Client: The target is a DUF3343 domain-containing protein from Eubacteriales: MEKFMFIAFRSREHTVKFFEEMRSRGIVGTVINTPREAEAGCGLSVRFSPRQKNAVLSILERHGFSSFIGVFEATATDGKRFVRPA

The starting nanobody, numbered sequentially along its chain, is: QVQLQESGGGLVQAGGSLRLSCAASGQTLSGYSVGWFRQAPGKEREFVALIYRGRGRTYYADSVQGRFTISRDNAETTVYLQMNSLKPEDTAVYYCAAVGGYGGVLARFFDYWGQGTQVTVSS

Co-folded model of the target and the binder:
């Protein structure tokens, strides 16, 4: 069983900017295609560990991102992926 | 359980203003993120505004940015949507919604919903 979180934006540019902000603060993350299970449209997201949730959310609280969609949690097991709002 | 009730809807001329209220009966909205959504006849429910739990960062749909302001009272029992410079296309039933997490702009982020209040903007 694997858990990860991701934050999704409608804008590819906003996703990259969010990722760069995470990196500048030493927060580990990866840009991914937004999982289809999120039903949030096509786009990019930043994947991160649940352990880093508070640090990631502090970026969202300090910076406005007009294309913000939401924060999600994903659980992967036995080749299936379940995604829910976090 | 959180029970939400909207108020403040009505008929207004284009260019006018209205303030909607969303109150939780019997408890505060402390620790909740609160959003406003709207649904016009024949259309899907769409995101309008969000105020996060905690420090209260706000987000707005592009169509209302600069005209609408979401806020929370000091007691955190009521969330407001101040709607200025209203246009006929703002006509819809407005719903408030709440969730104990950080939420998002999609309706399925929200666990609790009000019954809705009608806003009609005449030209």
């Amino acid at each position: 069983m694997e858990k990860f979180m991701f934050i999704a934006f409608r804008s590819r540019e906003h996703t990259v900017k969010f990722f760069e902000e995470m990196r500048s603060r030493g927060i580990v993350g990866t840009v991914i295609n937004t999982p289809r299970e999120a039903e949030a449209g096509c786009g990019l997201s930043v994947r991160f560990s649940p352990r880093q949730k508070n640090a990631v959310l502090s970026i969202l609280e300090r910076h406005g991102f007009s294309s913000f969609i939401g924060v999600f949690e994903a659980t992967a097991t036995d080749g299936k992926r379940f995604v829910r709002p976090a | 359980q959180v029970q939400l009730q909207e108020s403040g809807g009505g008929l207004v001329q284009a260019g006018g203003s209205l303030r909607l209220s969303c109150a939780a009966s019997g408890q505060t909205l402390s620790g909740y993120s609160v959003g406003w959504f709207r649904q016009a006849p024949g259309k899907e429910r769409e995101f309008v505004a969000l105020i996060y739990r905690g420090r209260g960062r706000t987000y707005y749909a592009d169509s209302v940015q600069g005209r609408f302001t979401i806020s929370r009272d000091n007691a955190e029992t009521t969330v407001y949507l101040q709607m200025n410079s209203l246009k006929p296309e703002d006509t819809a039933v407005y719903y408030c919604a709440a969730v104990g997490g950080y939420g998002g702009v999609l309706a399925r982020f929200f666990d609790y919903w009000g019954q809705g209040t009608q806003v009609t903007v005449s030209s």

Consultant: All structures and binding effects here are model predictions, so experiments might show something different.

Client: What's the likely effect of Y52S, Y59W and L106I together?

Consultant: Likely a gain in binding, so all three carry forward. In CDR2, S52 gives up tyrosine's contacts with target L60 and F68, while W59 still covers both and hydrogen-bonds to the target's F65 backbone. Binder Y102 now reaches L60 and F68 too. In CDR3, I106 meets target A40 and I69 as leucine does. No single mutation can take the credit.

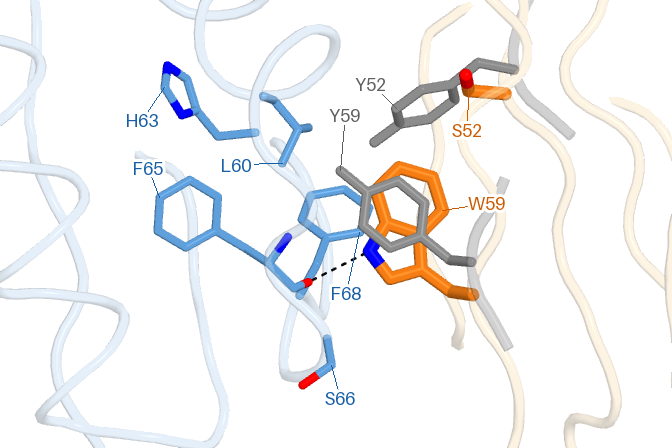
Y59W and Y52S near target L60, F65 and F68, with old side chains gray, new ones orange and target residues blue. These views use one predicted model apiece and draw its polar contacts as dashes; the text counts only contacts that most of the models share.

Client: Assume G56S, R57F and R108H were introduced. Is binding predicted to drop?

Consultant: Yes, it's predicted to drop. S56 only grazes target E61. F57 rests against target L60 and E61 but loses arginine's hydrogen bond to the E61 backbone, and H108 loses the salt bridge to target E39 and the bond to the A38 backbone. Removing arginines beside these acidic residues is a plausible cause.

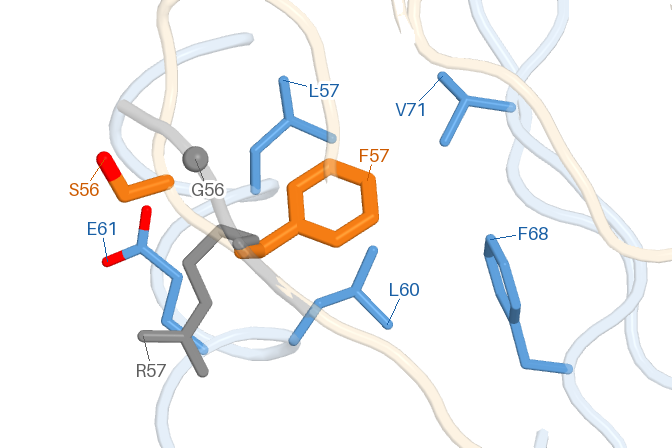
R57F and G56S near target L60 and E61, with the old binder laid onto the new pose.

Client: Might the I106L variant be expected to bind more poorly?

Consultant: No; it should bind better, and it becomes the best design so far. The restored leucine touches the same target residues, A40 and I69, and binder R108 loses its salt bridge to target E39, so the contacts don't explain the gain. Leucine's shape may simply fit better.

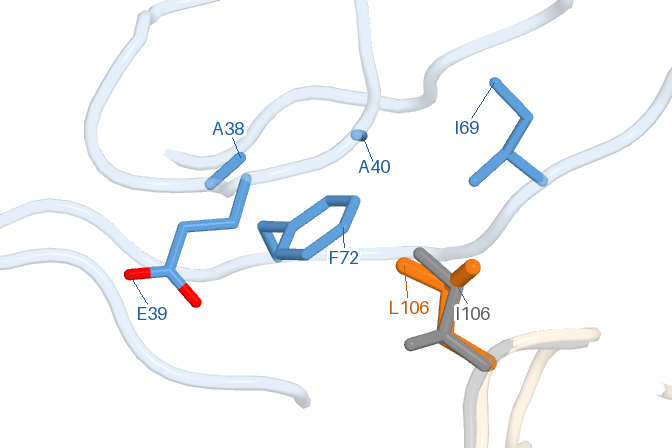
I106L beside target A40 and I69.

Client: What's the likely effect of W59Y?

Consultant: Likely no real change, and W59 stays. Tyrosine keeps the contact with target F68 but gives up L60 and the hydrogen bonds to the G64 and F65 backbone. An aromatic ring against F68 may be enough here.

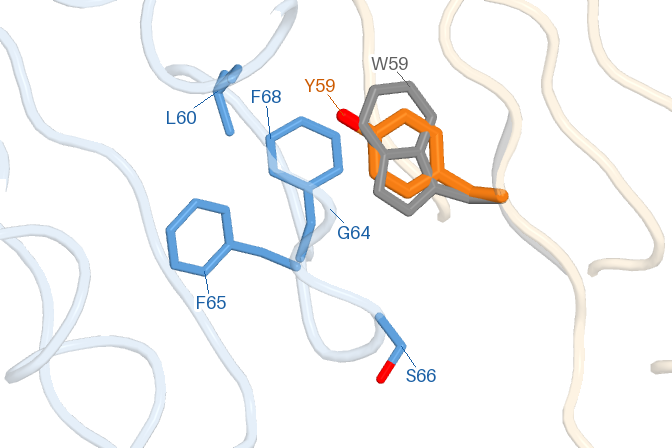
W59Y near target L60, G64, F65 and F68.

Client: Assume R57F and V105I were introduced. Is binding predicted to drop?

Consultant: Yes, it's predicted to drop sharply. F57 still touches target E61 but cannot make arginine's hydrogen bonds to the E61 and R62 backbone. In CDR3, I105 keeps valine's backbone pairing with target I69 and adds contact with F68. The lost bonds make R57F the likelier culprit.

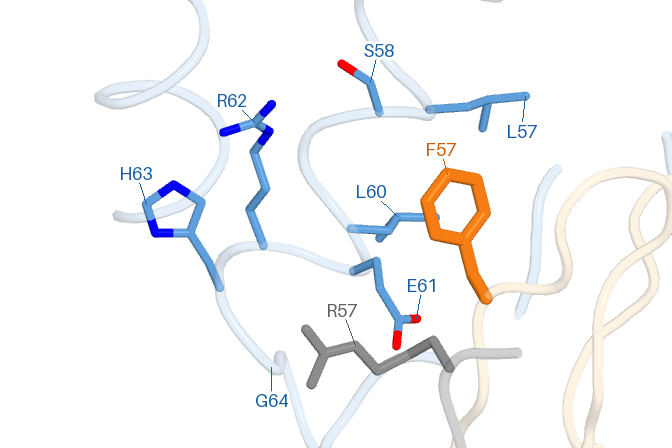
R57F near target E61, R62 and G64.

Client: Might V105I alone be expected to bind more poorly?

Consultant: No; binding should be similar, so V105 stays. Both residues lie against target I69 and pair with its backbone, an interaction that needs no extra methyl group. This strengthens the case against R57F in the previous candidate.

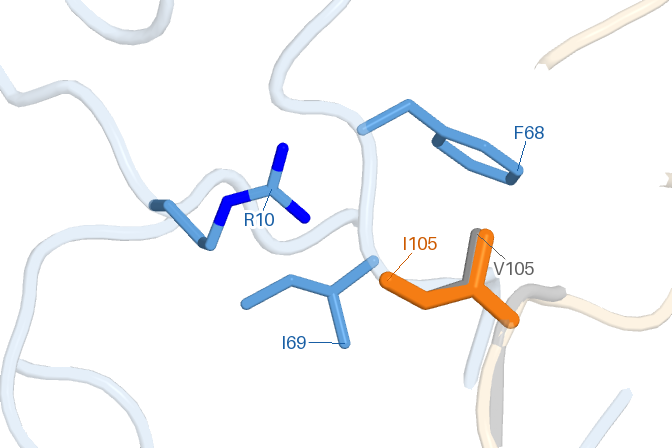
V105I beside target F68 and I69.

Client: What's the likely effect of R57Y?

Consultant: Likely a large loss in binding. Tyrosine lies along target L57, S58 and E61, but the hydrogen bonds to the E61 and R62 backbone disappear. Arginine's flexible, positively charged side chain probably suits the exposed carbonyls near this helix end better than a ring does.

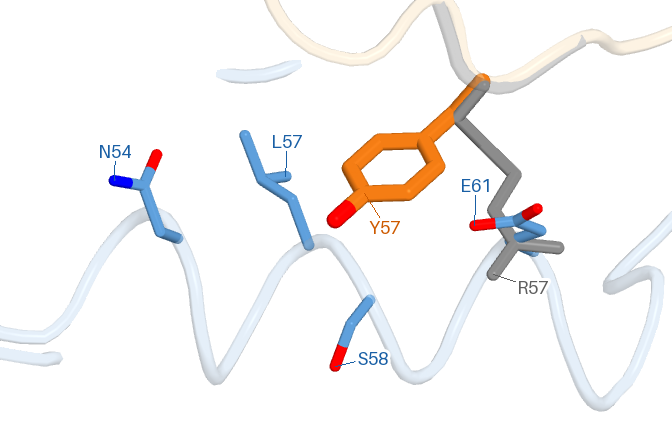
R57Y near target L57, S58 and E61, with the old binder laid onto the new pose.

Client: Assume W59Y and R108H were introduced. Is binding predicted to drop?

Consultant: Yes, a drop is predicted. Y59 again keeps only target F68. H108 retains the hydrogen bond to the target's A38 backbone and touches E39, so its contacts show no obvious defect. Since W59Y alone is about neutral, I suspect the mostly uncharged histidine suits this acidic patch less well.

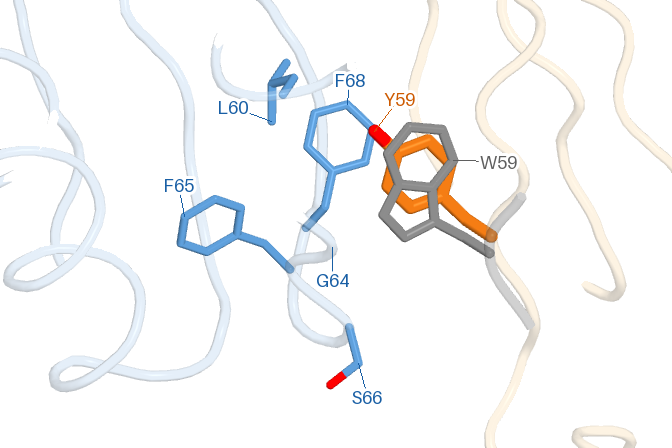
W59Y near target L60, F65 and F68.

Client: Might a variant with S52W, W59Y and R108H be expected to bind more poorly?

Consultant: Yes, much poorer binding is expected. Where serine only brushes target E61, W52 reaches L60, E61 and F68. Y59 and H108 behave as in the previous candidate, while binder Y102 loses target L60 and E61. Tryptophan's added contacts don't help in this combination, and it's unclear why.

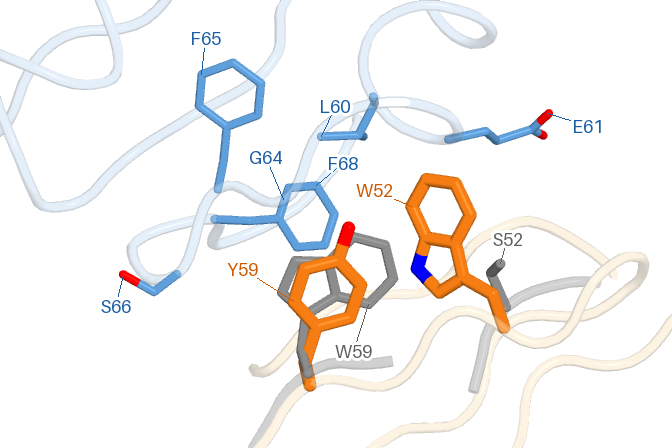
W59Y and S52W near target L60, E61 and F68.

Client: What's the likely effect of R57S, G103H and R108F?

Consultant: Likely a large loss in binding, with no reliable placement on the target, so new contacts can't be read. The candidate removes the arginines that bond to the backbone of target E61, R62 and A38, and adds bulk where CDR3 skims target F68, G70 and V71. Any of these could contribute.

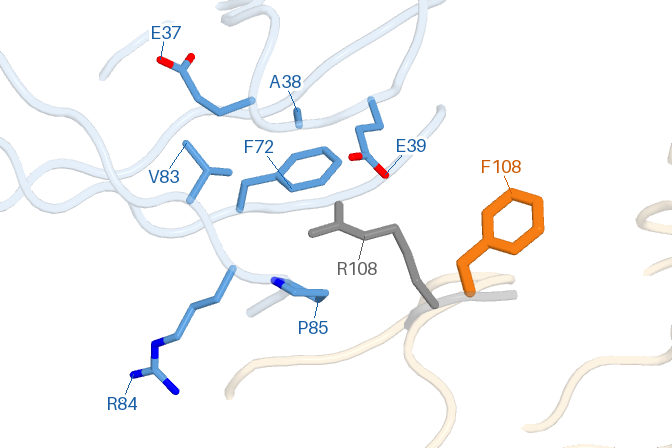
R108F near target E37, A38 and E39, with the variant laid onto the earlier design's pose.

Client: Assume R57F and W59Y were introduced. Is binding predicted to drop?

Consultant: Yes, it's predicted to fall. F57 touches target L60 and E61, and Y59 touches F65 and F68, but both positions lose their hydrogen bonds to the target backbone. Binder Y102 also leaves target L60, E61 and F68. With W59Y tolerated alone, this points again to losing R57.

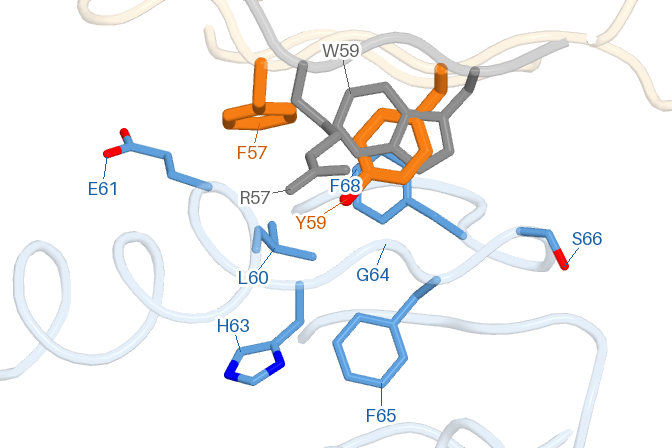
W59Y and R57F near target L60, E61, F65 and F68.

Client: Might a variant with S52W and F109W be expected to bind more poorly?

Consultant: No; it should bind far better, and it becomes the best design so far. W52 spreads over target L60, E61, F68 and V71. In CDR3, W109 keeps phenylalanine's contacts with target F72 and P85, trades G70 for A38, and hydrogen-bonds to the A38 backbone, which phenylalanine's ring cannot do. Binder Y102 gains contact with target K53.

Both tryptophans plausibly cover hydrophobic surface, but neither is tested alone. S52W also appears in the unfavorable candidate with Y59 and H108, so its value may depend on the other residues.

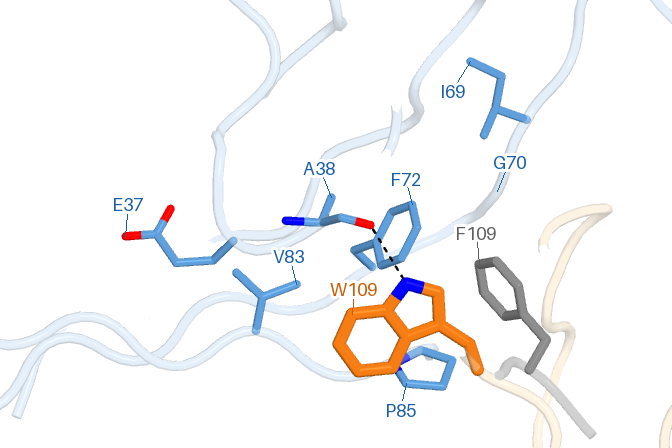
F109W near target A38, F72 and P85.

Client: What's the likely effect of G103P and L106P?

Consultant: Likely a severe loss in binding, and no dependable pose emerges. In the best design so far, G103 pairs with the target's V71 backbone and L106 sits against target A40 and I69. Proline restricts the backbone and lacks an amide hydrogen, so it could disrupt how CDR3 lies along this strand.

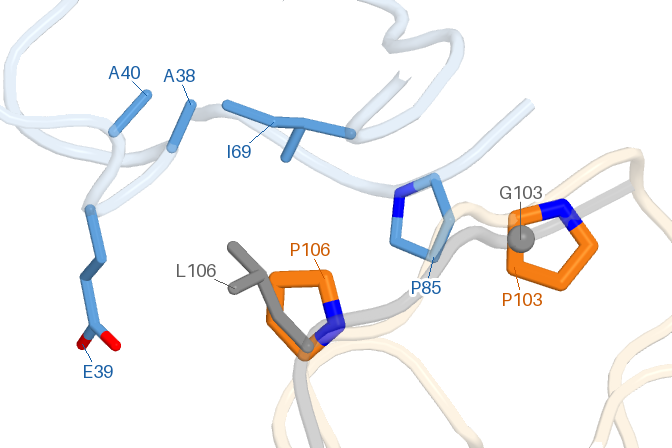
L106P and G103P near target A40, I69 and P85.

Client: Assume R55I, G101L and Y102K were introduced. Is binding predicted to drop?

Consultant: Yes, steeply, and the predicted pose shifts. I55, like arginine, hardly meets target E61, while L101 gains contact with target P85 and A86. K102 forms a salt bridge with target E61 but loses tyrosine's contacts with K53, L57 and A86, including the backbone pairing with A86. The new charge pair apparently can't offset the disruption, though the blame may be shared.

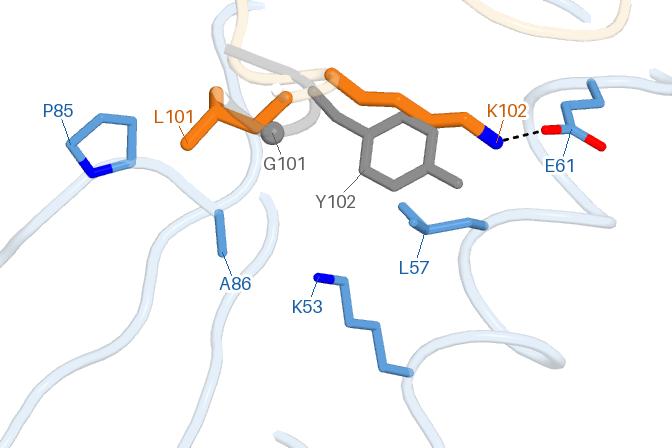
Y102K and G101L near target K53, L57, E61 and A86.

Client: Might a variant with Y102N and G104Y be expected to bind more poorly?

Consultant: Yes, far poorer binding is expected, with no trustworthy pose. Asparagine removes the ring that spans target K53, L57 and A86. Tyrosine adds bulk where binder G104 passes lightly over target F68, I69 and G70. Either lost packing or crowding could be responsible.

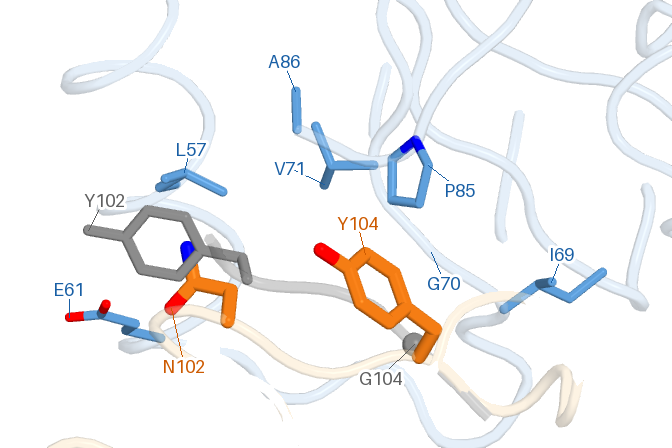
Y102N and G104Y near target L57, I69, G70 and A86.

Client: What's the likely effect of G103W and G104S?

Consultant: Likely a large loss in binding. W103 keeps the backbone pairing with target V71 and adds contact with L57 and V71, while S104 bonds to the target's I69 backbone. However, binder Y102 loses its packing against target K53, L57 and A86. The glycines may provide the room or flexibility that seats it.

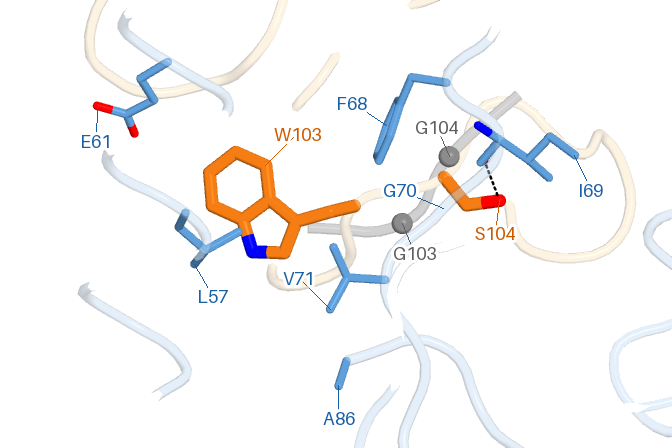
G103W and G104S near target L57, I69 and V71.

Client: Which design comes out best, and what does this target want from a binder?

Consultant: The best is the candidate that adds S52W and F109W: QVQLQESGGGLVQAGGSLRLSCAASGQTLSGYSVGWFRQAPGKEREFVALIWRGRGRTWYADSVQGRFTISRDNAETTVYLQMNSLKPEDTAVYYCAAVGGYGGVLARWFDYWGQGTQVTVSS

It differs from the start by Y52W, Y59W and F109W, and is predicted to bind far better, with a confidently modelled interface.

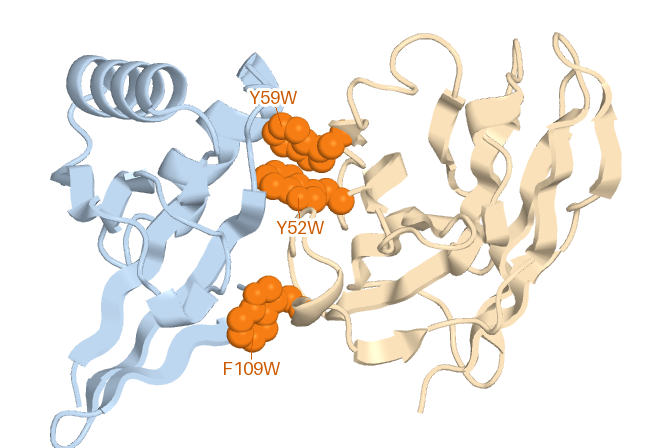
The whole final complex, with the target pale blue, the binder pale orange and side chains that differ from the start as orange spheres.

Consultant: In CDR2, the predictions favor aromatic cover for target L60 and F68: W52, when paired with W109, and tryptophan or tyrosine at binder position 59. They also favor R57 beside target E61, although its earlier backbone bonds are absent from the final model.

In CDR3, they favor Y102 against target K53, L57 and A86, and backbone pairing from binder G103 and V105 to target V71 and I69. Position 105 accepts valine or isoleucine, while 106 prefers leucine to isoleucine against target A40 and I69. R108 supplies a positive charge for target E39, and W109 spans target A38, F72 and P85.

The predictions argue against an aromatic at binder position 57. Less certainly, because the mutations come in groups, they discourage replacing R108 or Y102, putting proline at 103 or 106, and enlarging G103 or G104. Extra contacts can come with poorer predicted binding, especially when they accompany lost backbone bonds or a displaced Y102.